ComK, a competence protein from Bacillaceae, posed an awkward chemical problem at this site: lysines and arginines lay among glutamates, histidines and a few leucines, spread over a helix and several loops. A binder had to accommodate the charged tips of these side chains while covering their greasy stems.

Target sequence: MKTYRYVITCDTQMLTPAIHEQGGTIVQETTKTLHVYQTPLQIIEENCWRQGYATYKGRIDAARNMLNYQKRVPVVINGKDTACFPTHSPERHECAWVFASHISMLTEEPLSKKLATAVTWNGTRMPLNISLHTAEKQFNRTNNLLRFMQTSHAAN

The starting design was an 86-residue minibinder that met ComK through its helices 2 and 3: MSKLEKIIKELYKLIGEAADKIEKNEVNEEIYEKYFKKLDEKKFELDEVIYKEKDPFLLFAVDQVIDLVWTVEEDVFKQDKKNKKQ

In silico complex, binder last:
Amino acid sequence: MKTYRYVITCDTQMLTPAIHEQGGTIVQETTKTLHVYQTPLQIIEENCWRQGYATYKGRIDAARNMLNYQKRVPVVINGKDTACFPTHSPERHECAWVFASHISMLTEEPLSKKLATAVTWNGTRMPLNISLHTAEKQFNRTNNLLRFMQTSHAAN
Amino acid sequence: MSKLEKIIKELYKLIGEAADKIEKNEVNEEIYEKYFKKLDEKKFELDEVIYKEKDPFLLFAVDQVIDLVWTVEEDVFKQDKKNKKQ
Repeated sequence: MKTYRYVITCDTQMLTPAIHEQGGTIVQETTKTLHVYQTPLQIIEENCWRQGYATYKGRIDAARNMLNYQKRVPVVINGKDTACFPTHSPERHECAWVFASHISMLTEEPLSKKLATAVTWNGTRMPLNISLHTAEKQFNRTNNLLRFMQTSHAAN
Repeated sequence: MSKLEKIIKELYKLIGEAADKIEKNEVNEEIYEKYFKKLDEKKFELDEVIYKEKDPFLLFAVDQVIDLVWTVEEDVFKQDKKNKKQ
């Protein structure tokens, strides 16, 4: 049986749970939107395993030990530019994953100033179901982790 | 005491109350909904005032209390989920 497996690339902008569409993930890419059968966390876990030296759990444990990130821990998929953060605890069904390199700006929703929108470099507006402060915290933590991983690998 | 300091104190109070429920294994659906909603409401109140704040000690305190909020939220969620499976 052919499986529908999503491979995270430099075009991947956001993984959103597709609750109302019989499960899976809505994947926002630079030029298109995809529906895949995997959950967002399944996509992250598989891509950690396939695209690197460590499993998802191994990467979470590394971030905990190196940067003291305990909860809602960002993940570096590859060390060039592919890092993402969860919007909620990854075990929650509403948790989406946002790829930091695509974010040009974080701003408040015009009609709900309690919630953030990520604006990508190509102008796509991606509503986040979290506050602006939380989105900025996650954005900064994700970039710090990516830079830390890049520096550590370069020193090797 | 500033509005931000009051919000931080209220968050620590809620964190402590929820932590007590977690330690005693008393989290159920009602407790989960109660504390999750209250914590979320206080986080949004914090967001309304945080961008006016320039005191680095208060900004650091906010960052620290938010880390604890996330810990408590996850622990309440996990215990509620575990207790529903019995």

Both the structures and the effect of each swap were computed, not measured. Each trial was compared with the parent sequence, meaning the best design up to that point, and all swaps were in the binder.

Trial 1 paired F44→L on helix 2 with E74→V on helix 3, and appeared to impair predicted binding severely. F44 had rested against ComK's K114, L115 and S131, while E74 had formed a salt bridge with its K71, something valine cannot do. The variant could not be placed reliably, so its contacts were unknown.

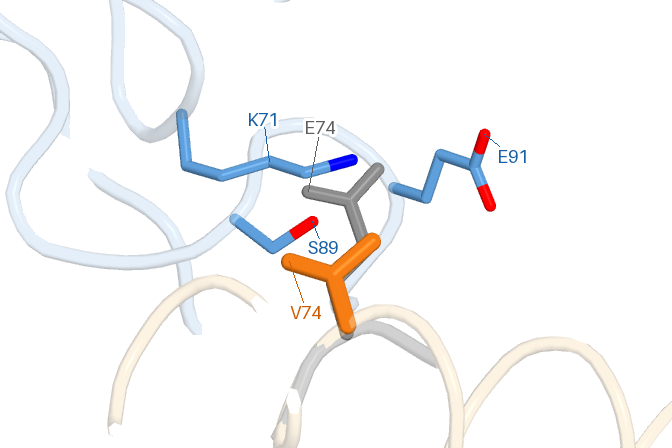
E74→V overlaid on the parent's pose near ComK's K71 and E91, with the old side chain gray, the new one orange and target residues blue. The close-ups each come from a single predicted structure, whose polar contacts are dashed; the discussion ignores those that don't recur across predictions.

With Y32→W and K43→D in trial 2, the binder was expected to bind less avidly than the parent sequence. On helix 2, Y32 had only grazed target R92, and K43 had sat near the similarly charged target R72. Removing that repulsion looked favorable on paper, and with no dependable pose, the contacts left the loss unexplained.

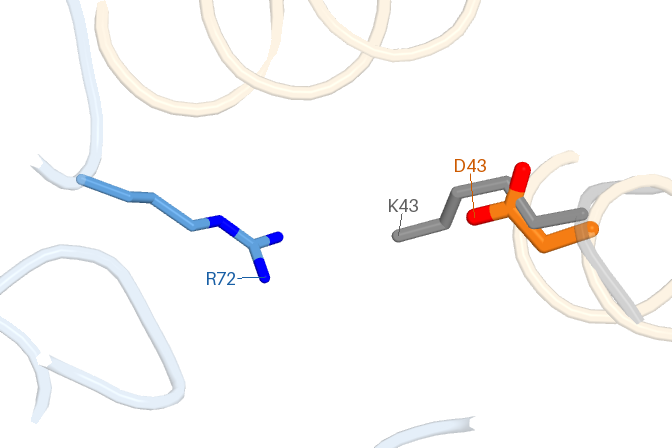
K43→D overlaid on the parent's pose beside ComK's R72.

Trial 3's F36→I and F44→L variant was predicted to bind far more avidly, and became the parent sequence. I36 only brushed target R92, where the ring had packed, and L44 kept just target S131. Elsewhere, binder E48 gained a salt bridge to ComK's K114, and binder V62 and I66 met its H133. Smaller side chains may have let the helices settle better, though neither swap could be credited alone.

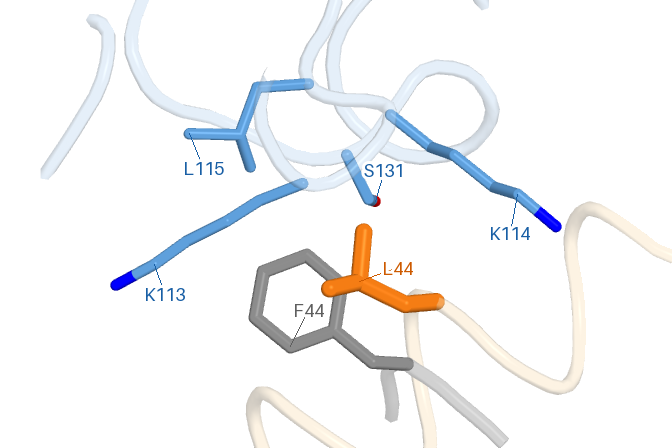
F44→L beside ComK's K114, L115 and S131.

Carrying L46→G and E73→M in trial 4, the binder was modelled as attaching much less firmly, with no trustworthy pose. L46 on helix 2 had lain against target H133, and E73 on helix 3 had paired with target R72. Glycine removes packing and destabilizes helices, while methionine lacks the charge, so either could have hurt.

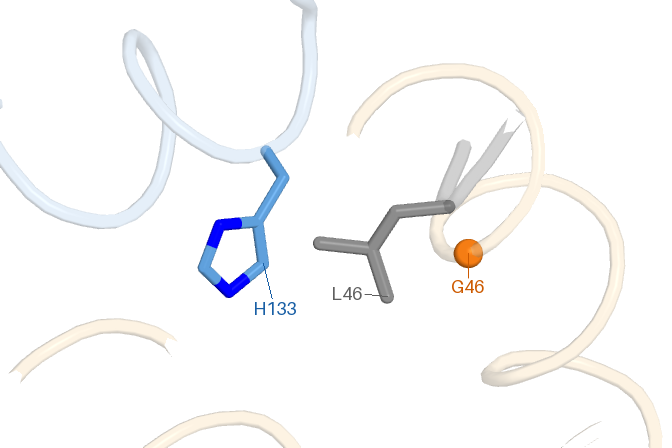
L46→G superimposed on the parent's pose near ComK's H133.

In trial 5, Y32→D and F77→K appeared to weaken predicted binding sharply, leaving the placement uncertain. Y32 had hardly reached ComK, but F77 on helix 3 had covered its E91 and R92. Lysine probably made a poor cover for those stems and brought positive charge toward the arginine.

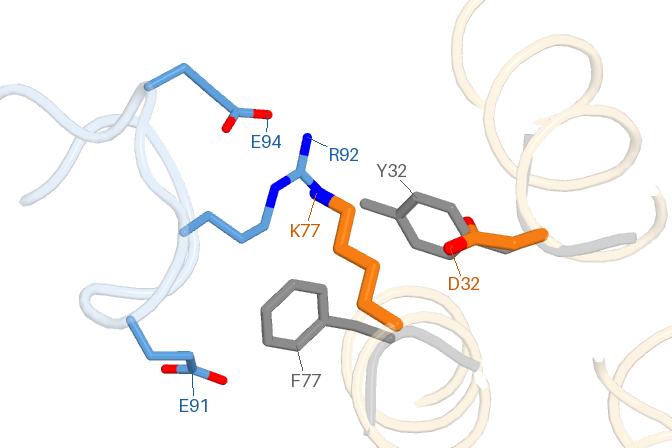
F77→K and Y32→D overlaid on the parent's pose near ComK's E91, R92 and E94.

The trial 6 binder, with L44→H and D67→Q, was expected to bind far less avidly. L44 had touched target S131, and D67 on helix 3 had formed a salt bridge with target K137. No clear pose emerged, but a more polar side chain at 44 or the missing charge might have been responsible.

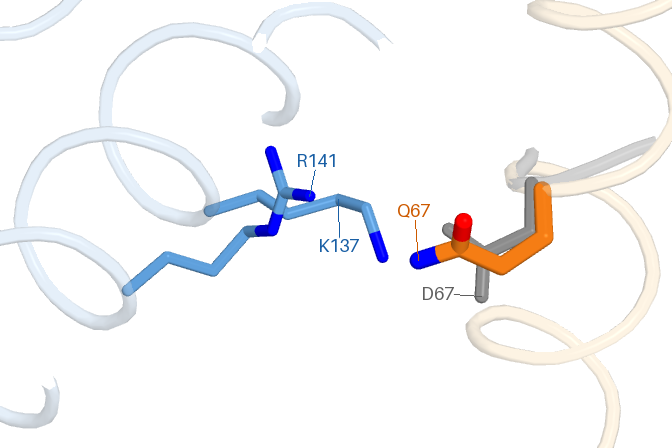
D67→Q superimposed on the parent's pose near ComK's K137 and R141.

Trial 7's K43→D and D47→S variant was computed as likely to bind more avidly, and both swaps were kept. Where K43 had sat near target R72, D43 hydrogen-bonded to target S131 and T134. One turn along, S47 retained a hydrogen bond to the backbone of ComK's H133 without holding an acid near its E108. Binder Y51 gained contacts with target L132 and E136, although binder D67 lost its salt bridge. Since K43→D had also featured in trial 2, its value probably depended on the surrounding sequence.

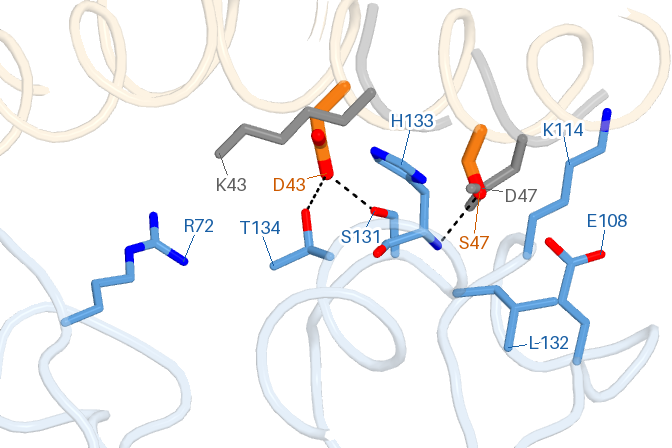
D47→S and K43→D among ComK's R72, E108, S131, H133 and T134.

Carrying S47→F and E48→R in trial 8, the binder was predicted to hold much less firmly and had no reliable placement. Phenylalanine put bulk where serine had bonded to the target's H133 backbone, and arginine put positive charge where E48 had skimmed target K114. Crowding and repulsion were both plausible causes.

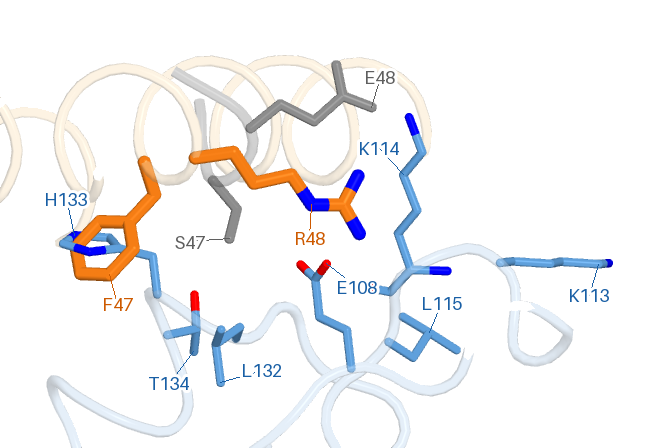
S47→F and E48→R overlaid on the parent's pose near ComK's K114 and H133.

In trial 9, L46→I and F77→L appeared to improve predicted binding, and both entered the parent sequence. I46 eased away from target H133, while L77 still covered target E91 and R92, suggesting that a ring was unnecessary there. The benefit may have been indirect: binder D40 gained a salt bridge to ComK's R92, D43 bonded to the backbone of its S131, and Y51 packed against its H133.

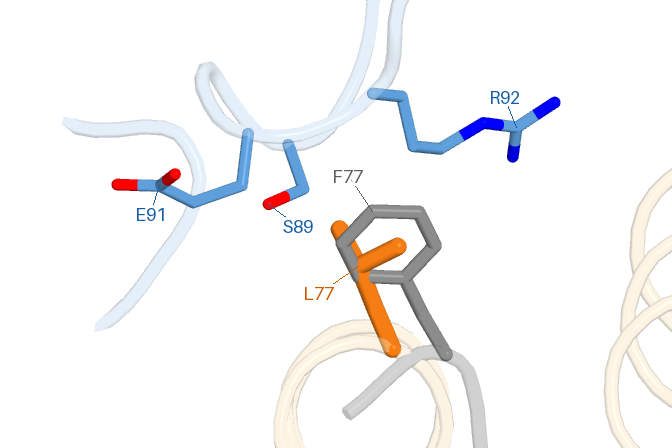
F77→L beside ComK's S89, E91 and R92.

With E48→K and I50→L on helix 2, the trial 10 binder was expected to bind far less avidly. E48 had paired with target K114, so lysine presumably turned attraction into repulsion. I50 had leaned on target H133, and without a credible pose, leucine's fit could not be judged.

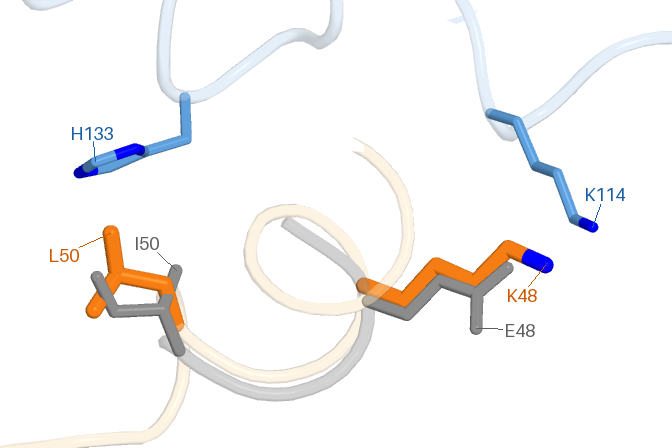
I50→L and E48→K superimposed on the parent's pose near ComK's K114 and H133.

Trial 11's Y32→K and L44→I variant was predicted to bind about as well as the parent sequence, which was retained. K32 made no lasting contact where tyrosine had grazed target R92. I44 added target L115 to leucine's contacts with K114 and S131, while binder I66 lost target K137. Either aliphatic side chain seemed acceptable at 44.

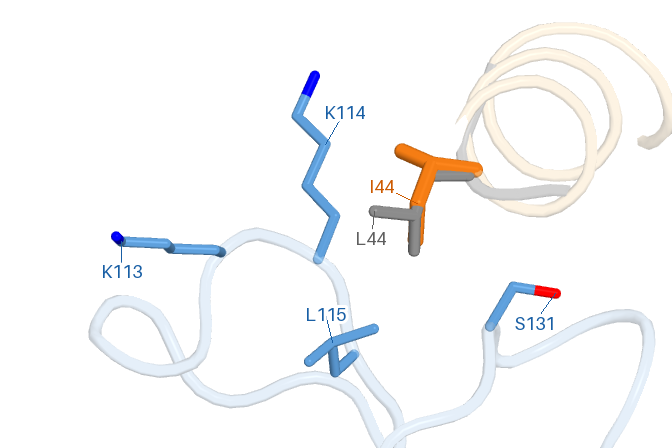
L44→I beside ComK's K114, L115 and S131.

Carrying Y32→F and W70→K in trial 12, the binder was modelled as attaching far less firmly, in no definite orientation. Y32 had been peripheral, whereas W70 on helix 3 had spanned ComK's K71, R72, K137 and Q138. Trading that broad ring for a positive charge among three basic residues was the likelier cause.

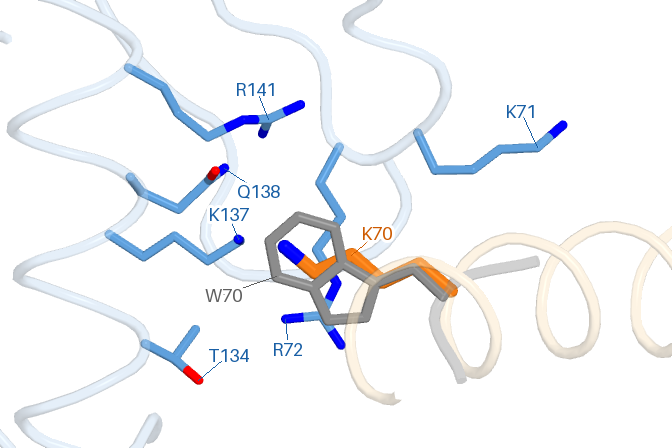
W70→K overlaid on the parent's pose among ComK's K71, R72, K137 and Q138.

In trial 13, D63→Q and E73→Y appeared to damage predicted binding badly, and no convincing pose remained. D63 had paired with target K137, while E73 had bridged target R72 and R92 and bonded to the backbone of S89. Removing both acids probably left helix 3 poorly matched to this basic surface.

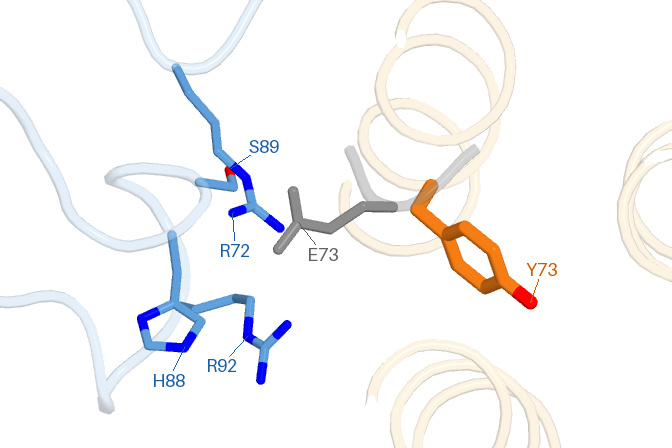
E73→Y superimposed on the parent's pose near ComK's R72, S89 and R92.

The trial 14 binder, with I36→E and L77→N, was expected to bind less avidly. E36 turned a glancing contact with target R92 into a salt bridge, but N77 gave up most of leucine's packing. Binder E73 also lost its hold on target S89 and its packing against R92, and these losses apparently outweighed the gains.

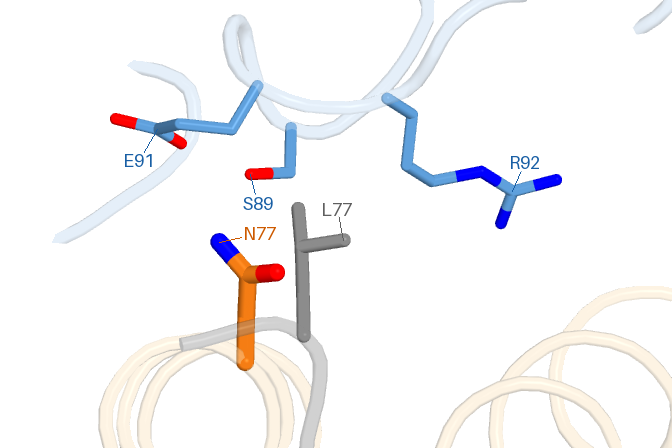
L77→N beside ComK's S89, E91 and R92.

Trial 15's I36→R and D63→Y variant was computed as likely to bind less avidly. R36 paired with target E94 but pressed against the positive target R92, and Y63 scarcely reached aspartate's former partner, target K137. Binder E73 lost the same contacts as in trial 14, hinting that a long, charged residue at 36 disturbed it.

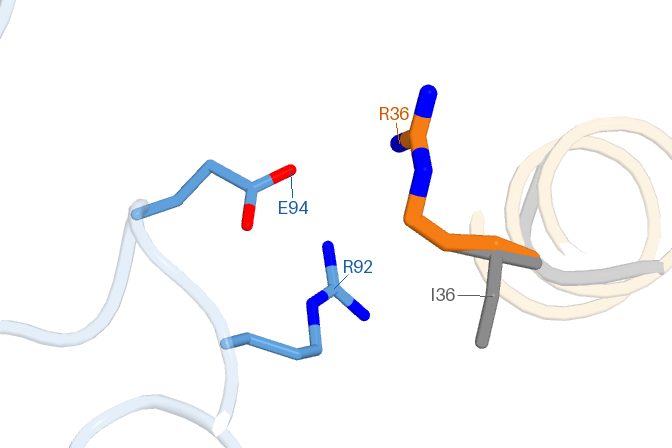
I36→R beside ComK's R92 and E94.

The best design was therefore that of trial 9, carrying F36→I, K43→D, F44→L, L46→I, D47→S and F77→L. It had a confidently modelled interface and was predicted to bind far better than the start.

Final sequence: MSKLEKIIKELYKLIGEAADKIEKNEVNEEIYEKYIKKLDEKDLEISEVIYKEKDPFLLFAVDQVIDLVWTVEEDVLKQDKKNKKQ

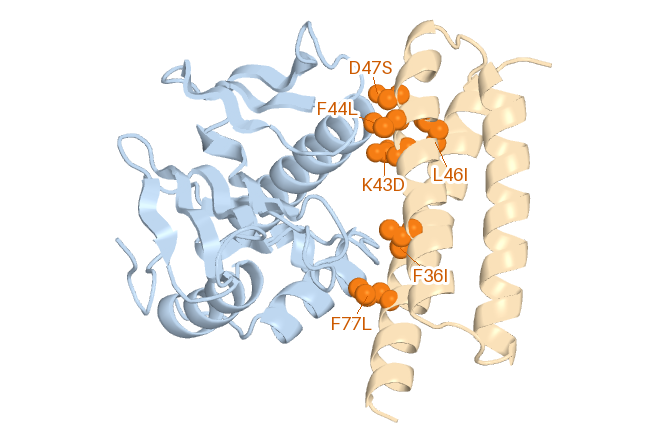
The final complex, with ComK pale blue, the binder pale orange and side chains changed from the start as orange spheres.

Overall, the predictions favored acids at binder positions 40, 48, 63, 73 and 74, facing ComK's lysines and arginines, with W70 lying across its basic side chains. Along target residues 131 to 136, they favored small hydrogen-bonding residues at binder positions 43 and 47, backed by packing from I50 and Y51. Medium-sized aliphatic side chains suited 36, 44, 46 and 77. Because swaps came in pairs, these individual preferences remained inferences. The changes to avoid appeared to be removing or reversing the salt-bridging acids, or introducing charge at 36, glycine at 46, bulk at 47, lysine at 70 or a polar side chain at 77.